Interviewer: The surface this binder covers is a patch of loops with one short stretch of helix, on a redoxin domain-containing protein from Gammaproteobacteria. The binder is a minibinder of three helices.
Target sequence: MSPRSHLATWAVLLAAPIWAASVANFTLTDQHGTDHELRDYEDVKAVVIMIQGNGCPIVRNALIDLRAVRERFAGDPVRFLMLNSNLQDDAESIRDEAEEWSIDLPILVDDTQEVGKSLALTRTAEMLVIDTRSWSIAYRGPINDRLVYERQRAAADHHYVVDAVEAVLAGERPAVESVAAIGCLINFSGQSEPAPTETHHH
Starting binder sequence: MYTELQESYYEFVYQAGFMVADDNPGIEEKDLAEVLEKYVKKSSIFYYFNLSEEEREEIFDKAVDDFLEYLEEEREEQ

The two are predicted to dock like this:
């Protein structure tokens, strides 16, 4: 009767939560014809993207907040971009609006909409804070809570993007990783309107 | 009760109210509504979504009324 060896190595599959999947690399051309490859930003610690769409007042109203965040991090290894996945927008119309609204950032033109679909974009003015150590989305949602449904505050109480970028720069996860976006619907091809839902108003 | 598309249009009009007010400090309410209507009619955002002209008119009127009420409340708090 042989003694049984208990060296049965059972792999403990700890169900580690699947944190946000890494953002796939992409190359897009901005409104001025300059190419941008996401993974070329590996020398910064965070990439911050505002989702832009032509004619959206929510984007327009948030530009002052975006400038303030850019100024706050001007000396830090943070890259700021915008991304347009609207079906009806093109490089010329995006350039024209950027001039009208004094937008001095690259606006990446997602003319195939494949990048916007892969990021699960739904609304303009959504911010993405990408941690370049993992290429994960550390935060997605509004820039702050100054522009809320049916209100515009004089100042934000919660600075979601500032907090997320500070956490990423410190090598940490932000305390708030997601907030429901407030923005204009993005027009994706093959989708004539969002699925209808009952929504309480006010 | 609004659908998600109708609510998105309402939000668009309401937030355009803030943009118009910011661009036109001291604008009177009747002039704000007129400028806002011109902006909304010029916009192509909801051109590509299935929202009827009747829905646009009803939601626009509601959103403008609600925005003007908000502005009146803010003025009274000053």
């Amino acid at each position: 009767m042989s003694p049984r060896s208990h060296l049965a190595t059972w792999a403990v599959l700890l169900a580690a939560p699947i944190w946000a999947a890494s953002v796939a690399n992409f190359t897009l051309t901005d409104q001025h014809g300059t190419d941008h490859e996401l993974r070329d930003y590996e020398d910064v610690k965070a990439v911050v993207i505002m989702i832009q769409g032509n004619g959206c007042p929510i984007v327009r109203n948030a530009l002052i907040d975006l400038r303030a965040v850019r100024e706050r991090f001007a000396g830090d290894p943070v890259r700021f971009l915008m991304l347009n996945s609207n079906l009806q927008d093109d490089a010329e119309s995006i350039r024209d609006e950027a001039e009208e609204w004094s937008i001095d950032l690259p606006i990446l033109v997602d003319d195939t909409q494949e990048v916007g679909k892969s990021l699960a974009l739904t609304r303009t003015a959504e911010m993405l804070v990408i941690d370049t150590r993992s290429w994960s989305i550390a935060y997605r949602g509004p820039i702050n809570d100054r522009l809320v449904y049916e209100r515009q505050r004089a100042a934000a109480d919660h600075h979601y993007v500032v907090d997320a970028v500070e956490a990423v720069l410190a090598g940490e996860r932000p305390a708030v990783e997601s907030v429901a976006a407030i923005g204009c619907l993005i027009n994706f091809s093959g989708q004539s309107e969002p699925a209808p839902t009952e929504t309480h108003h006010h | 009760m609004y659908t998600e598309l109708q609510e998105s249009y309402y939000e668009f009009v309401y937030q355009a109210g803030f943009m118009v007010a910011d661009d036109n400090p001291g604008i009177e309410e009747k002039d704000l509504a007129e400028v806002l209507e011109k902006y909304v009619k010029k916009s192509s955002i909801f051109y590509y979504f299935n929202l009827s002209e009747e829905e646009r008119e009803e939601i626009f009127d509601k959103a403008v009324d609600d925005f003007l009420e908000y502005l009146e409340e803010e003025r009274e708090e000053q």
What holds the two together at the start?

Designer: Mostly the binder's helix 1. Its E4 and E11 form salt bridges with the target's R123, D23 does the same with R60, and F12, A16 and M19 pack on P57. Y10 and Y14 sit against E150, while Q15 reaches I58 and N61. Helix 2 adds Y39, I45 and Y48 around G55, C184, Q88 and N187, and helix 3 adds Y70 at R151 and Q152. All of this, structures and outcomes alike, is computed and not measured, so whether any of these designs really binds is unknown.

Interviewer: Begin on helix 3 with E74N, which swaps an acid for a neutral amide. What happens?

Designer: The variant is predicted to be neutral, so the baseline stays as it is. E74 has no lasting contact with the target, and neither does N74. A charge that touches nothing probably has little to lose.

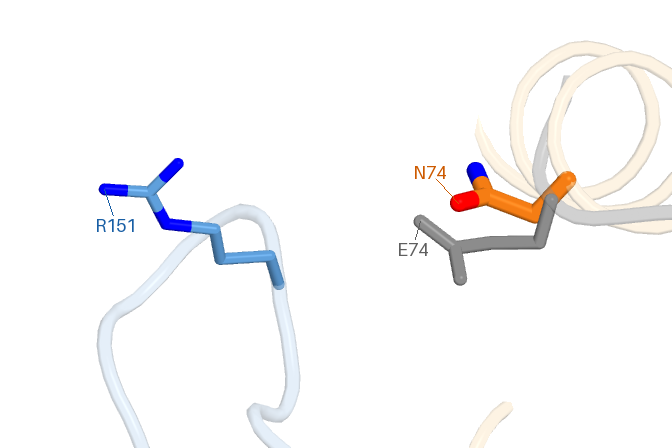
E74N on the binder, with the target's R151; the old side chain is gray, the new one orange and the target blue. The close-ups each come from a single predicted structure, whose polar contacts are dashed; the text follows the consensus of the predictions, so the two can differ.

Interviewer: Next is D22R on helix 1, an acid replaced by a base. Does the edge of the interface care?

Designer: It does: this variant is a poorer predicted binder, and D22 is kept. D22 only grazes the target's Q152, and R22 only grazes N61 and W101. Y10 also loses its hydrogen bond and packing at E150. The direct contacts explain little, but a positive charge may suit this edge badly, since the target's R60 is close by and already paired with the neighboring D23.

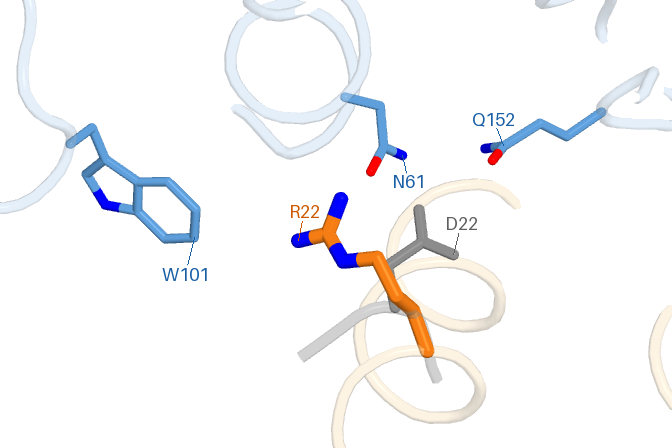
D22R on the binder, with the target's N61, W101 and Q152.

Interviewer: Then Y10D, also on helix 1. The tyrosine packs on the target's Y149 and E150 and hydrogen-bonds to E150. What does an aspartate do there?

Designer: Predicted binding is reduced, and Y10 stays. D10 hardly contacts Y149, and its packing and hydrogen bond at E150 are gone. The binder also shifts: E4 loses its salt bridge with R123, while K42 gains one with E97. The likely reason is charge, because an acid is a poor neighbor for the acidic E150.

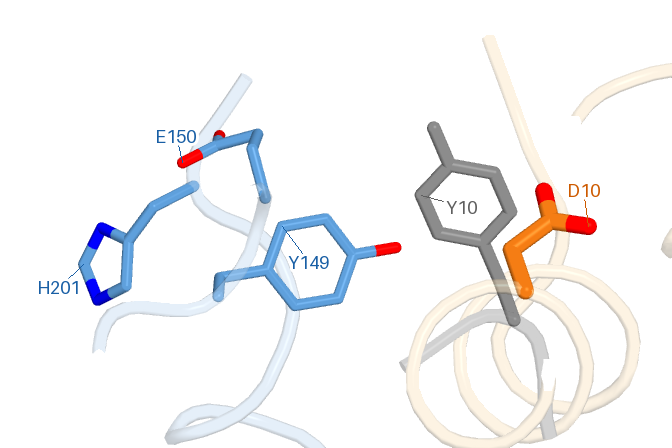
Y10D on the binder, with the target's Y149, E150 and H201.

Interviewer: On to helix 2 and S43A, which removes a small polar group near the target's G55.

Designer: No real change is predicted in binding, so S43 remains in the baseline. Serine and alanine both touch G55 only lightly. The pose moves somewhat: F46 now packs on N187, while Y10 loses its contacts with E150. The two residues are close in size, which may be why the swap matters so little.

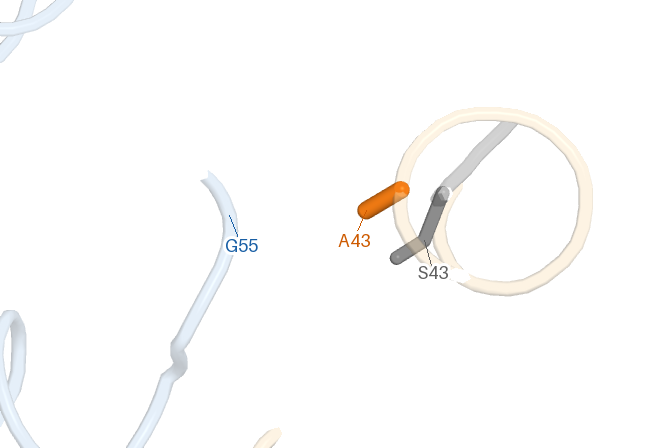
S43A on the binder, with the target's G55.

Interviewer: Y14F returns to helix 1. Y14 packs on the target's E150 and hydrogen-bonds to its backbone. Phenylalanine keeps the ring but drops the hydroxyl. Is that a loss?

Designer: No, the variant is expected to be a stronger binder, and F14 enters the baseline. The hydrogen bond disappears, yet the ring still packs on E150. Q15 gives up its packing on P57. One plausible reading is that the hydroxyl costs more to bury than its hydrogen bond returns, so the plain aromatic ring fits better.

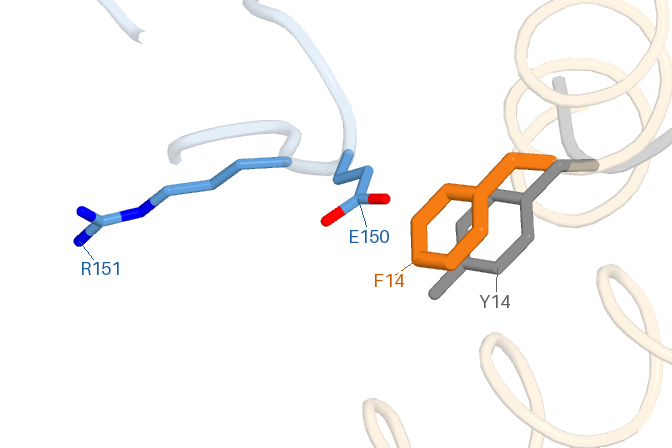
Y14F on the binder, with the target's E150 and R151.

Interviewer: With F14 in place, Q6H puts a histidine near the start of helix 1. Does it find a partner?

Designer: It finds none that lasts, and the variant is predicted to be neutral. The baseline keeps Q6. Neither side chain holds a steady contact with the target. Nearby, the binder's E7 loses its hydrogen bond to Y149, apparently without much cost.

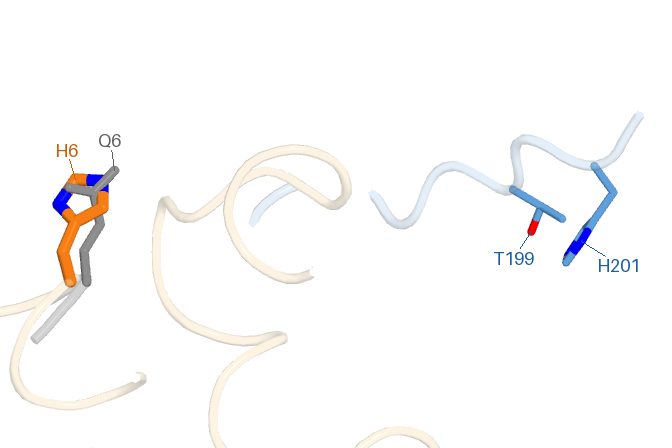
Q6H on the binder, with the target's T199 and H201.

Interviewer: E11K reverses a charge in the middle of helix 1. E11 packs on the target's Y149 and hydrogen-bonds to the backbone of E150. How does lysine fare?

Designer: Very badly: it is a much poorer predicted binder, and E11 is retained. K11 still packs on Y149, but the hydrogen bond to E150 is lost and the new positive charge sits close to the target's R123. Repulsion between those like charges is the likely cause.

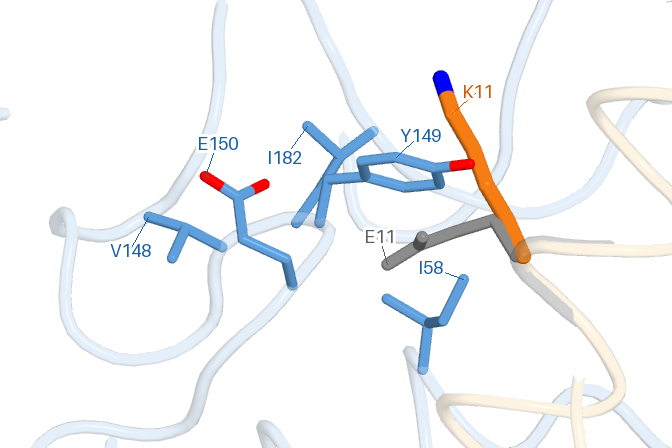
E11K on the binder, with the target's I58, V148, Y149, E150 and I182.

Interviewer: E7S is one turn earlier on the same helix. E7 packs on and hydrogen-bonds to the target's Y149, and serine is much shorter. What follows?

Designer: The prediction is neutral, and E7 stays in the baseline. S7 merely brushes Y149, so both of the old contacts go. Y10 loses its hydrogen bond to E150 as well, while Y48 gains packing on P194. E7's hold on Y149 seems to contribute little, perhaps because it lies at the margin.

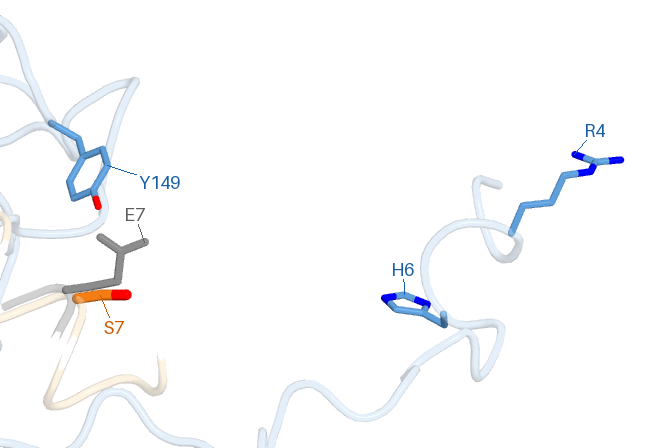
E7S on the binder, with the target's R4, H6 and Y149.

Interviewer: Y2Q changes the loop ahead of helix 1, trading an aromatic for a polar side chain.

Designer: Predicted binding is unchanged, so Y2 is kept. Neither residue makes a steady contact with the target. E7's hydrogen bond to Y149 drops out here too, again with no clear penalty. A side chain that is free of the target can probably vary widely.

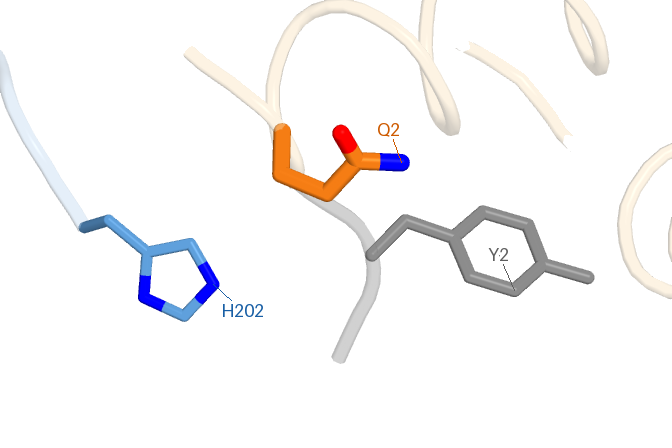
Y2Q, with the old binder laid onto the new pose and the target's H202 drawn.

Interviewer: Q15L goes to the heart of helix 1. Q15 packs on the target's I58, its side chain hydrogen-bonds to the backbone of V148, and its own backbone bonds to N61. Would a greasy side chain do better?

Designer: It does worse: the variant is inferior by the score, and Q15 remains. L15 gains packing on L147 and Y149 and keeps I58, but both hydrogen bonds are gone. The pose shifts, and E4 and E11 lose their polar contacts with R123 and E150. Leucine's side chain cannot hydrogen-bond, so the extra packing probably fails to repay what is lost.

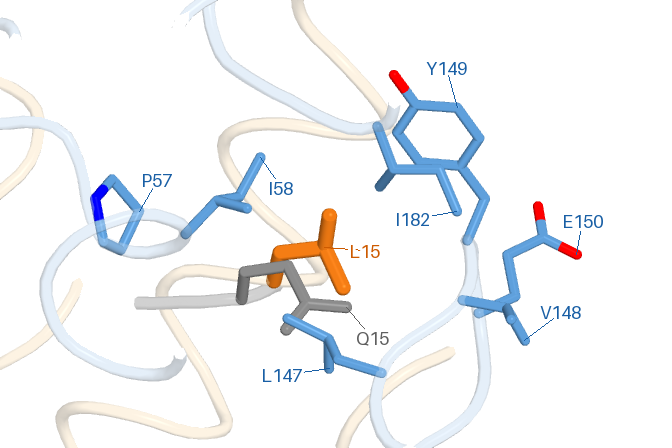
Q15L on the binder, with the target's P57, I58, L147, V148, Y149, E150 and I182.

Interviewer: Position 10 comes up again with Y10L. The aspartate there was charged; leucine is neutral and oily.

Designer: This one is predicted to be neutral, and Y10 stays. L10 only skims Y149 and E150, so the tyrosine's packing and hydrogen bond at E150 are lost, though D22 gains a salt bridge with R60. Compared with Y10D, this suggests that the harm there came more from the added negative charge than from the missing ring.

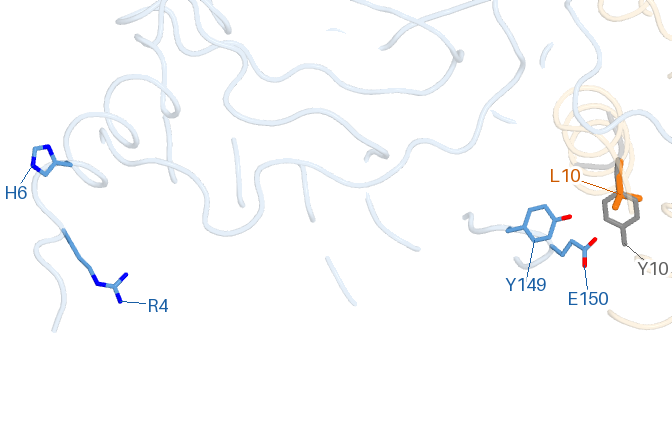
Y10L on the binder, with the target's R4, H6, Y149 and E150.

Interviewer: Y2G strips the side chain from that first loop position altogether. Does anything give?

Designer: Nothing that the prediction registers; the variant ranks level with the baseline, which keeps Y2. As with Y2Q, there is no steady contact before or after, and E7 loses its hydrogen bond to Y149. Having no side chain here appears as acceptable as having a polar one.

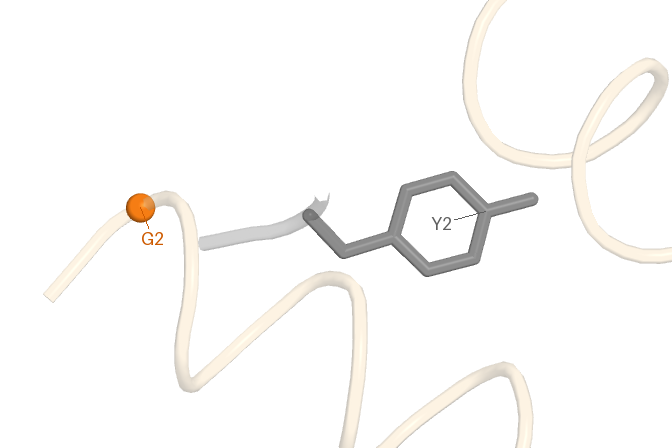
Y2G, with the old binder laid onto the new pose and no target residue close enough to be drawn.

Interviewer: S43G takes position 43 on helix 2 down to glycine, which usually loosens a helix.

Designer: It is predicted to be neutral all the same, and S43 is kept. The light touch on G55 vanishes and the pose shifts. I45 loses its packing on G55 and C56, while F12 gains C184 and F46 gains Q88. Those gains may offset the losses.

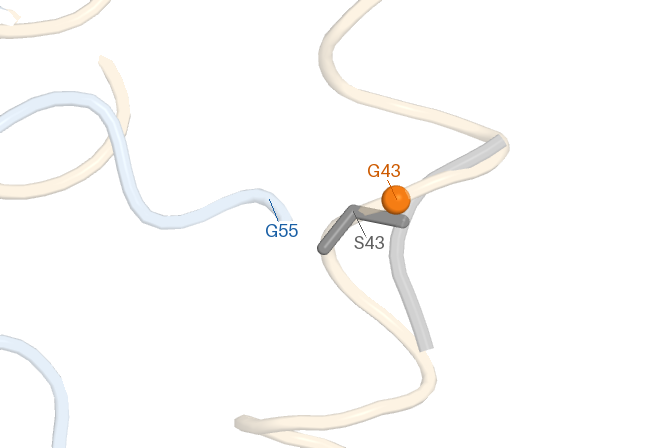
S43G on the binder, with the target's G55.

Interviewer: I45P looks harsher still. I45 packs on the target's G55 and C56 from helix 2, and proline tends to disrupt helices.

Designer: Even so, no clear change in binding is predicted, and I45 stays. P45 barely reaches Q88, and the binder shifts. S8 and Y10 lose hydrogen bonds to R123 and E150, but E11 gains a salt bridge with R123 and F12 packs on G55 and C184. The contacts don't settle why the balance comes out even.

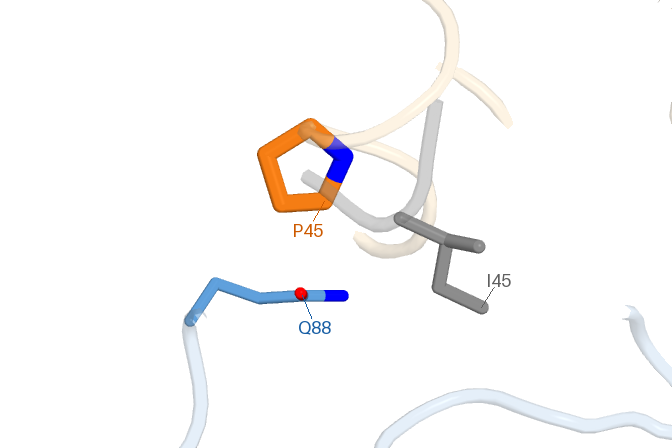
I45P, with the old binder laid onto the new pose and the target's Q88 drawn.

Interviewer: K62E on helix 3 reverses a charge that has no steady partner. Is it as sensitive as position 11?

Designer: No, the variant is predicted to be neutral, and K62 remains. E62 just grazes the target's H202. E4 and E7 pick up packing on P194, T197 and H200, near the target's C-terminal end, with no evident benefit. Away from the main contacts, a charge reversal seems to matter far less.

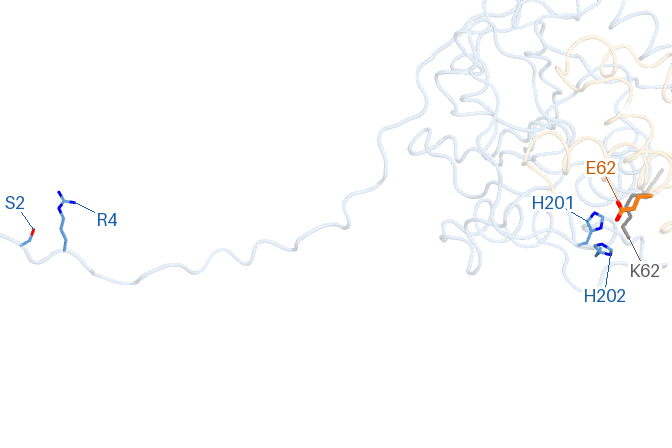
K62E on the binder, with the target's S2, R4, H201 and H202.

Interviewer: F18V trims a large aromatic on helix 1 to a small branched side chain. F18 packs on the target's R151 and Q152. What does the smaller residue do?

Designer: It is a better predicted binder, and V18 joins the baseline. V18 keeps Q152 but gives up R151, which F14 now packs on. The pose shifts, F12 gains C184 and Q15 regains P57, while E7, S8 and Q15 each lose a hydrogen bond. The smaller side chain may simply leave room for its neighbors to pack.

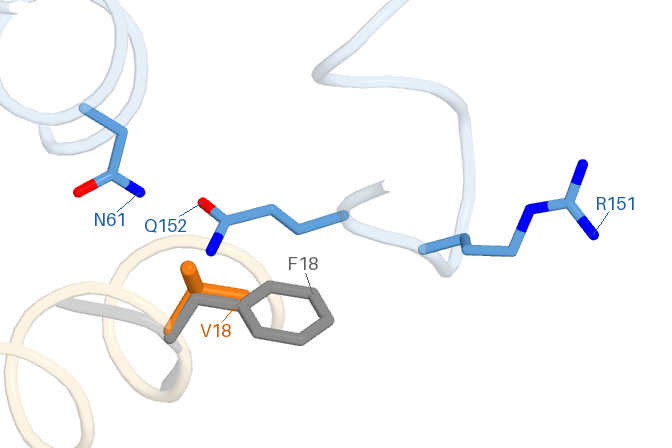
F18V on the binder, with the target's N61, R151 and Q152.

Interviewer: That closes the trials. Which design stands best?

Designer: The baseline carrying Y14F and F18V, which is predicted to be a far stronger binder than the starting design.
Best design sequence: MYTELQESYYEFVFQAGVMVADDNPGIEEKDLAEVLEKYVKKSSIFYYFNLSEEEREEIFDKAVDDFLEYLEEEREEQ

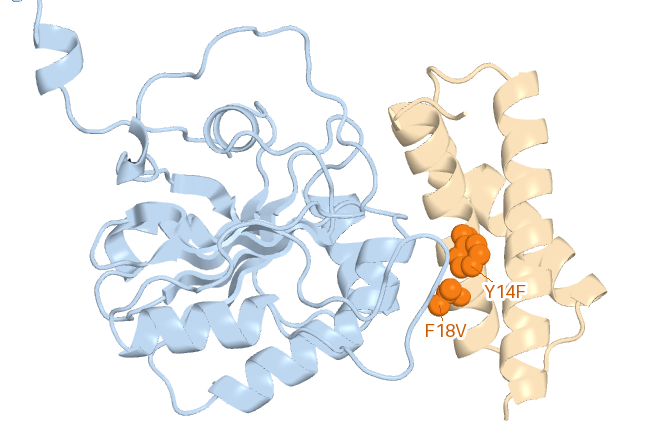
The whole complex, target pale blue and binder pale orange, with the side chains that differ from the start as orange spheres.

Interviewer: So what does this target want from a binder?

Designer: The predictions favor a helix 1 that mixes flat packing with well-placed polar groups. Position 14 favors an aromatic ring without a hydroxyl, against E150 and R151. Position 18 favors a small hydrophobic side chain at Q152, though valine was tried only with F14 already present. Position 15 favors glutamine, which can both pack on P57 and I58 and hydrogen-bond; leucine does worse.

Charge matters most at position 11, where an acid suits the ground near R123 and a lysine is strongly disfavored. Position 10 accepts tyrosine or leucine but not an acid facing E150. An acid is also favored at position 22, though the reason is less certain.

In the best model, E4 pairs with R123, D23 with R60, and F12 packs on P57 and C184. Helix 2 contributes Y39, F46 and Y47 around G53, G55, Q88 and N187, and helix 3 contributes Y70 at R151 and Q152. Those residues were never varied, so their importance is inferred from contacts alone.

Positions 2, 6, 7, 43, 45, 62 and 74 tolerate the substitutions tried, which makes them poor places to look for large gains with similar changes. Above all, the predictions advise against placing a positive charge by R123, a negative one by E150, or trading Q15's hydrogen bonds for grease.